# Substitutions in a minibinder against a DUF2285 domain-containing protein

Target, from an Alphaproteobacteria bacterium: MVSDLDILRVAHLMMHEFGGDAELEAANCIDRMRGQGDRDALLTWARIQRTIAILDLTTTRTGLPN

Starting binder, 81 residues: MSLAERLKALVGGAARKILDEVMEEDPKLADRIISKVLSAYHDEDDEALQAVVEKYPGHILFIGAAVTEIEETIRLARELN

The target site is helical, with nonpolar residues (Leu8, Leu43, Ala46, Ile54, Leu57) among charged ones (Asp4, Arg39, Arg47, Arg50). The binder meets it with helix 2 (including positions 16–24), helix 3 (27–42) and helix 5 (69–80). Below, residues belong to the binder unless assigned to the target, and the starting design is the first lead. All structures and binding effects are computed, not measured.

## Trial 1: H42N/A77L

H42N/A77L: predicted to be a worse binder than the starting design, which remains the current lead. Originally, His42 rests on target Leu57 and Ala77 on target Leu8. The variant cannot be placed reliably, so its contacts offer no explanation.

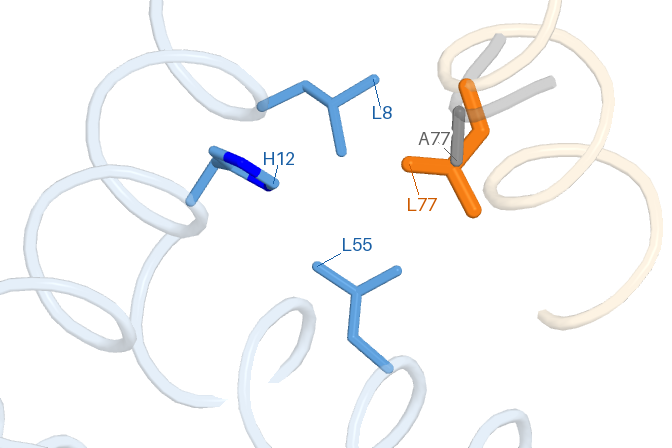
A77L near target Leu8, His12 and Leu55, with the old side chain gray, the new one orange and target residues blue. Throughout, dashed lines are the polar contacts of just the one model drawn; a bond that most other predictions lack is treated as absent in the text.

## Trial 2: E24Y/D31F

E24Y/D31F, compared with the current lead, is predicted to enhance affinity greatly. Glu24 forms a salt bridge with target Arg39 and touches target Leu43; Tyr24 instead lies against target Arg39 and Leu42, with a backbone hydrogen bond to target Arg34. Asp31 has no stable partner, whereas Phe31 covers target Gln49, Arg50 and Ala53. The two rings plausibly bury enough surface to outweigh the lost salt bridge, and both are carried forward.

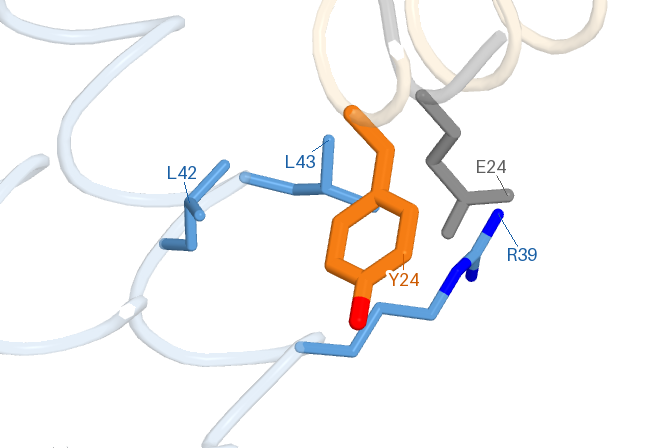
E24Y with target Arg39, Leu42 and Leu43.

## Trial 3: R16Q/T73F

Judged against the current lead, the R16Q/T73F variant's modelled hold is much looser. Gln16 loses the Arg16 salt bridge to target Asp4 and only grazes target Arg47 and Arg50. Thr73 touches target Ile54, while Phe73 also reaches target Leu8, Thr51 and Leu55. This wider contact may crowd the site or fail to repay the lost charge pair.

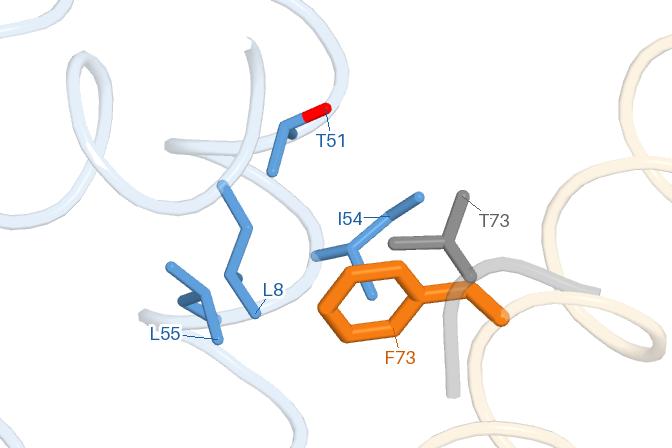
T73F with target Leu8, Thr51, Ile54 and Leu55.

## Trial 4: D20F/L38Y

Set against the current lead, D20F/L38Y shows far inferior predicted binding. In the lead, Asp20 meets target Leu43, and Leu38 fits against target Ala53, Ile54 and Leu57. Rings may be too bulky at one or both positions, but no dependable model of the complex emerges.

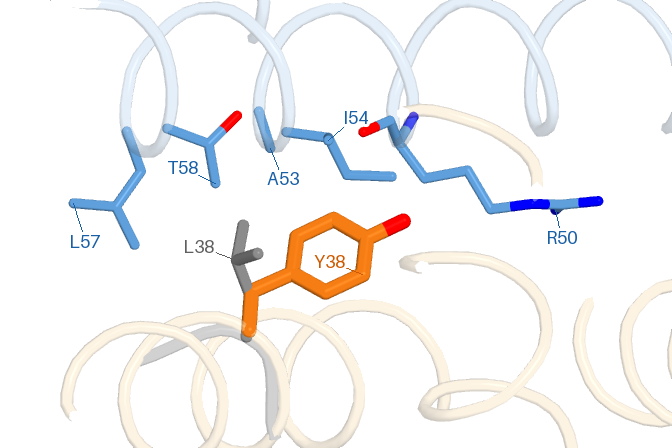
L38Y, overlaid on the earlier design's pose, with target Ala53, Ile54 and Leu57.

## Trial 5: R16E/D20E

R16E/D20E: expected to be a much worse binder than the current lead. Glu20 preserves the contact with target Leu43, but Glu16 has no lasting partner. Replacing the cation that pairs with target Asp4 by an anion is the likelier cause.

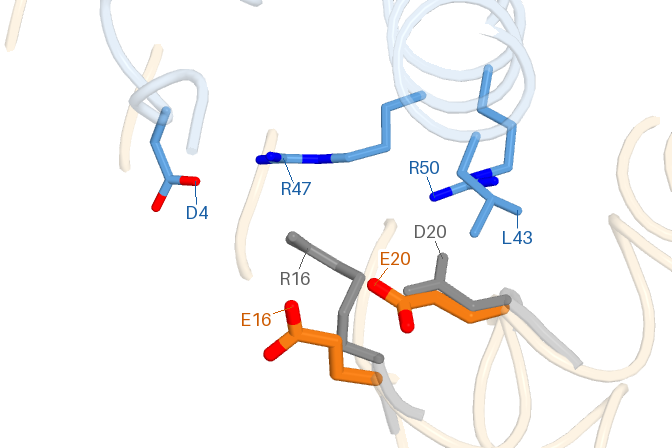
R16E/D20E with target Asp4, Leu43, Arg47 and Arg50.

## Trial 6: E69G/L80V

E69G/L80V is predicted to reduce affinity sharply relative to the current lead. Glu69 forms a salt bridge with target Arg50, and Leu80 contacts target Leu5 and Leu8. The variant's placement is uncertain, but glycine cannot supply the charge and may destabilize helix 5, while valine has less reach.

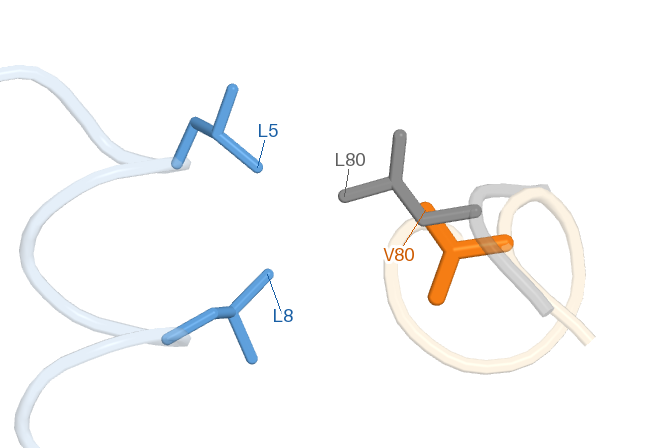
L80V, overlaid on the earlier design's pose, with target Leu5 and Leu8.

## Trial 7: Y24R/L76A

The Y24R/L76A variant's computed hold is far looser than the current lead's. Its contacts cannot be assigned reliably. Arg24 would put a positive charge where tyrosine lies against target Arg39, and Ala76 would remove most of a side chain that touches target Asp4 and Leu8.

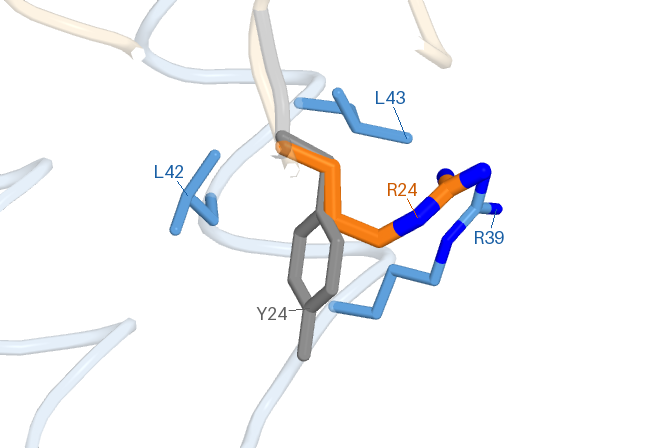
Y24R, overlaid on the earlier design's pose, with target Arg39, Leu42 and Leu43.

## Trial 8: F31Y/L38E

When F31Y/L38E is set against the current lead, its predicted binding is markedly inferior. No trustworthy arrangement results. Glu38 would bring a charge to the nonpolar patch of target Ala53, Ile54 and Leu57, which seems costlier than adding a hydroxyl to Phe31, although the effects are not separated.

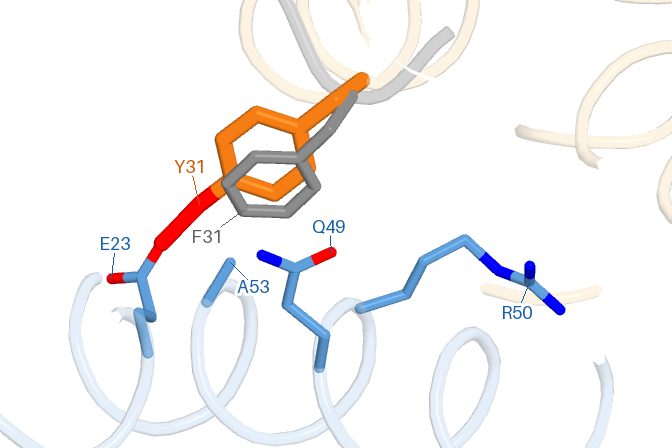
F31Y with target Glu23, Gln49, Arg50 and Ala53.

## Trial 9: I34V/S39K

I34V/S39K: predicted to be a better binder than the current lead. Val34 touches target Arg50, as Ile34 does. Ser39 grazes target Leu57, whereas Lys39 sits near the like charge of target Arg61. These contacts do not explain the gain. Both substitutions are carried forward.

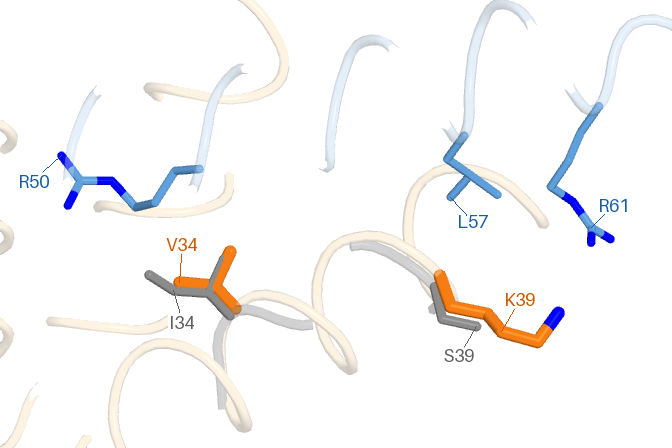
I34V/S39K with target Arg50, Leu57 and Arg61.

## Trial 10: D20F/L76V

D20F/L76V, compared with the current lead, is expected to lower affinity greatly. Leu76 now spans target Asp4, Leu5 and Leu8, which valine may not reach. Both variants carrying Phe20 lack a reliable bound model, hinting that a ring fits poorly beside target Leu43.

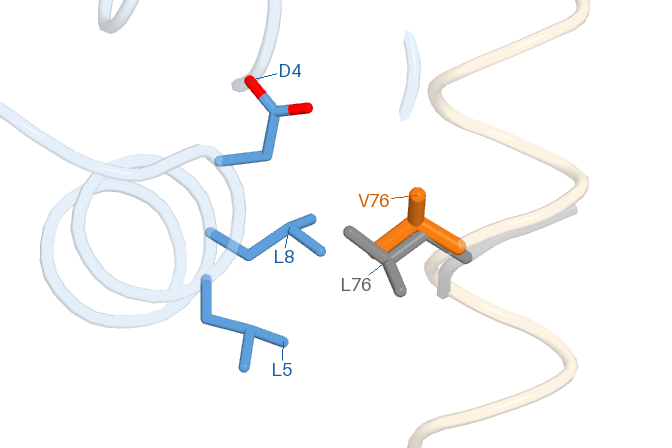
L76V, overlaid on the earlier design's pose, with target Asp4, Leu5 and Leu8.

## Trial 11: R16M/L76P

Judged against the current lead, R16M/L76P has a much looser predicted hold. Met16 still lies along target Arg47 but cannot form the salt bridge to target Asp4. Pro76 gives up the leucine's contacts and probably distorts helix 5.

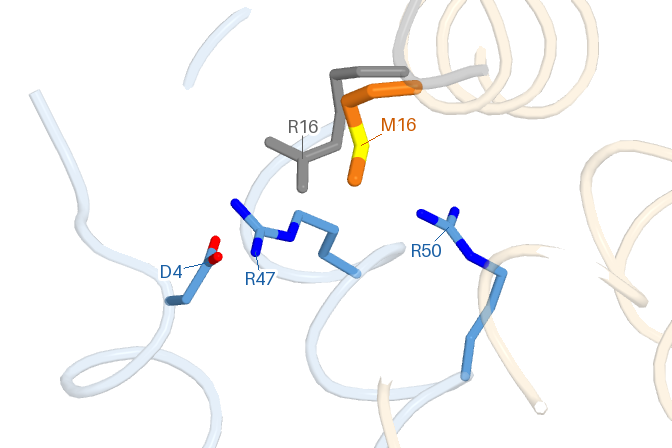
R16M with target Asp4, Arg47 and Arg50.

## Trial 12: Y24F/E69Q

Set beside the current lead, Y24F/E69Q is far inferior in computed binding. Phe24 retains the tyrosine's contacts, including the backbone hydrogen bond. Gln69 loses the salt bridge and scarcely meets target Arg50, suggesting that the charge of Glu69 matters.

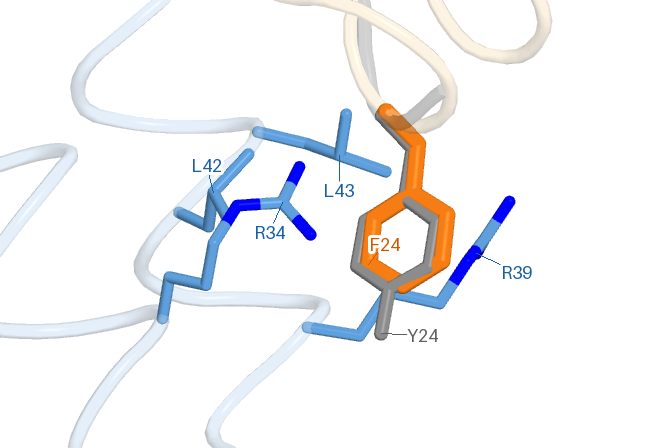
Y24F with target Arg34, Arg39, Leu42 and Leu43.

## Trial 13: M23I/T73Y

M23I/T73Y: modelled as a much worse binder than the current lead. Met23 contacts target Ala46 and Arg50, whereas Ile23 contacts target Leu43 and Ala46. Leu19 also parts from target Arg50. Tyr73 stays on target Ile54 and adds a hydrogen bond to target Arg47, so the cost may lie in its bulk or in thinner packing around target Arg50.

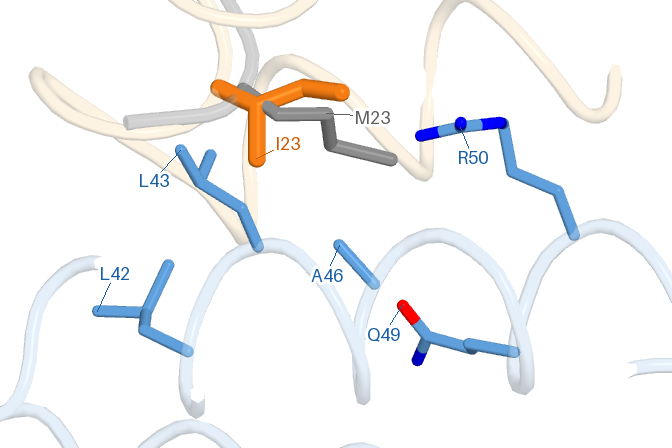
M23I with target Leu43, Ala46 and Arg50.

## Trial 14: D20S/L76R

D20S/L76R is predicted to cut affinity steeply from that of the current lead. The binding geometry is unresolved. Ser20 may offer target Leu43 less surface, and Arg76, although near target Asp4, would place a charge against target Leu5 and Leu8.

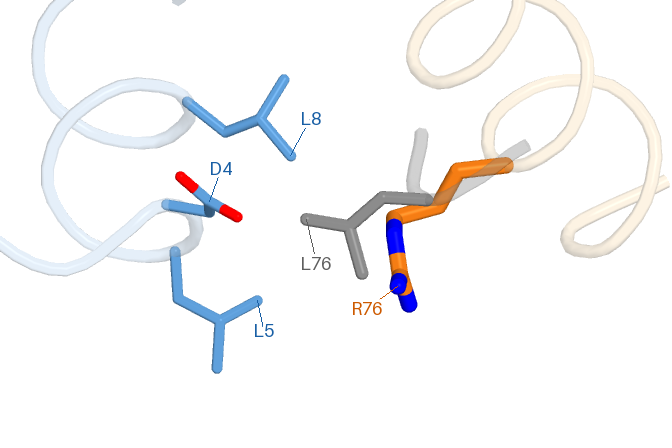
L76R, overlaid on the earlier design's pose, with target Asp4, Leu5 and Leu8.

## Trial 15: D20E/Y24E

Against the current lead, the D20E/Y24E variant's expected hold is far looser. Glu20 lengthens the side chain beside target Leu43, and Glu24 removes the ring from target Arg39 and Leu42. The result fits an aromatic preference at position 24, though no reliable structure supports that reading.

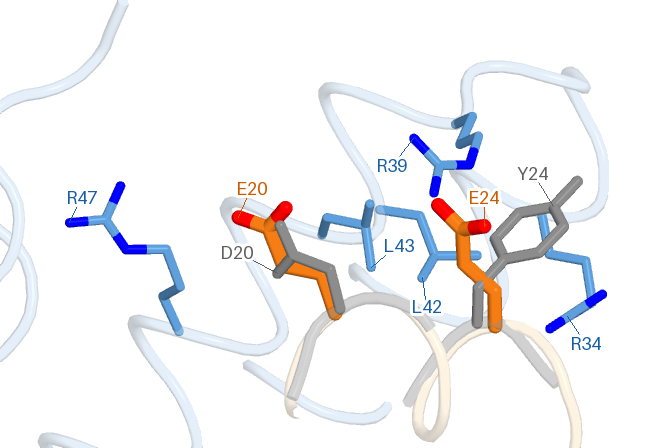
D20E/Y24E, overlaid on the earlier design's pose, with target Arg34, Arg39, Leu42, Leu43 and Arg47.

## Trial 16: V34F/A77V

Set against the current lead, V34F/A77V shows superior predicted binding. Phe34 keeps the valine's contact with target Arg50 and extends to target Ile54. Ala77 only brushes target Leu8 and Leu55, whereas Val77 settles against target Leu8. Both plausibly fill spare room, and both are carried forward.

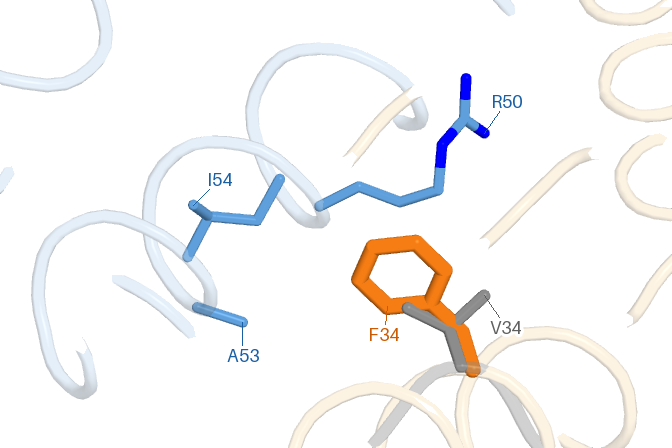
V34F with target Arg50, Ala53 and Ile54.

## Trial 17: F31S/V77W

F31S/V77W: predicted to be a worse binder than the current lead. Ser31 loses the ring's contacts with target Glu23, Gln49, Arg50 and Ala53, and Pro27 leaves target Ile30 and Arg34. Trp77 reaches beyond target Leu8 to target His12, Leu55 and Thr59, apparently without making up the loss.

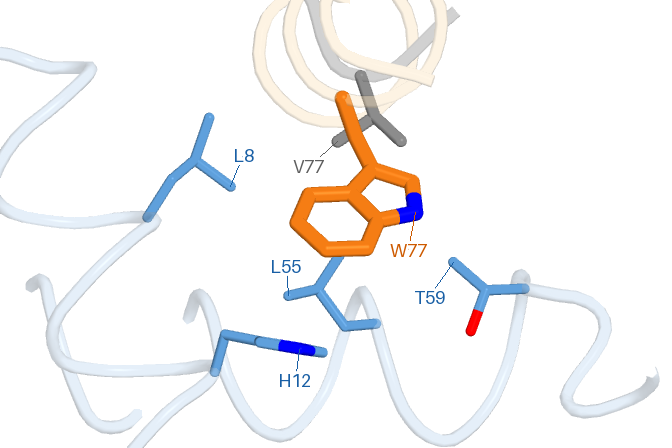
V77W with target Leu8, His12, Leu55 and Thr59.

## E24Y/D31F/I34F/S39K/A77V

The best design in the series combines the substitutions retained from trials 2, 9 and 16, and is predicted to bind far better than the starting design.

Sequence: MSLAERLKALVGGAARKILDEVMYEDPKLAFRIFSKVLKAYHDEDDEALQAVVEKYPGHILFIGAAVTEIEETIRLVRELN

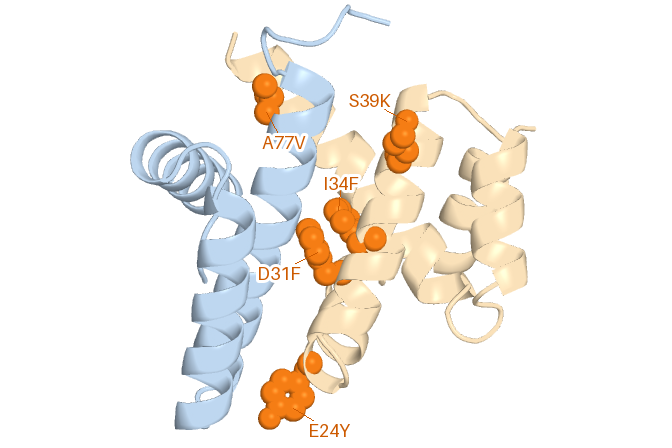
The final complex, with the target pale blue, the binder pale orange and side chains that differ from the start as orange spheres.

## What the predictions favor

The predictions favor aromatic residues at binder positions 24, 31 and 34, lying against target Arg39 or Arg50 and their nonpolar neighbors. They also favor two salt bridges, Arg16 to target Asp4 and Glu69 to target Arg50. Aliphatic packing completes the interface: Met23 on target Ala46 and Arg50, Leu38 on target Ala53, Ile54 and Leu57, and Leu76, Val77 and Leu80 around target Leu5 and Leu8.

Because substitutions come in pairs, individual preferences remain inferences. The predictions argue against breaking either salt bridge, removing the rings at 24 or 31, placing rings at 20, 38 or 73, adding charge at 38 or 76, and shortening Leu76 or replacing it with proline. Added bulk is favored where it extends the packing while preserving the existing rings and charge pairs.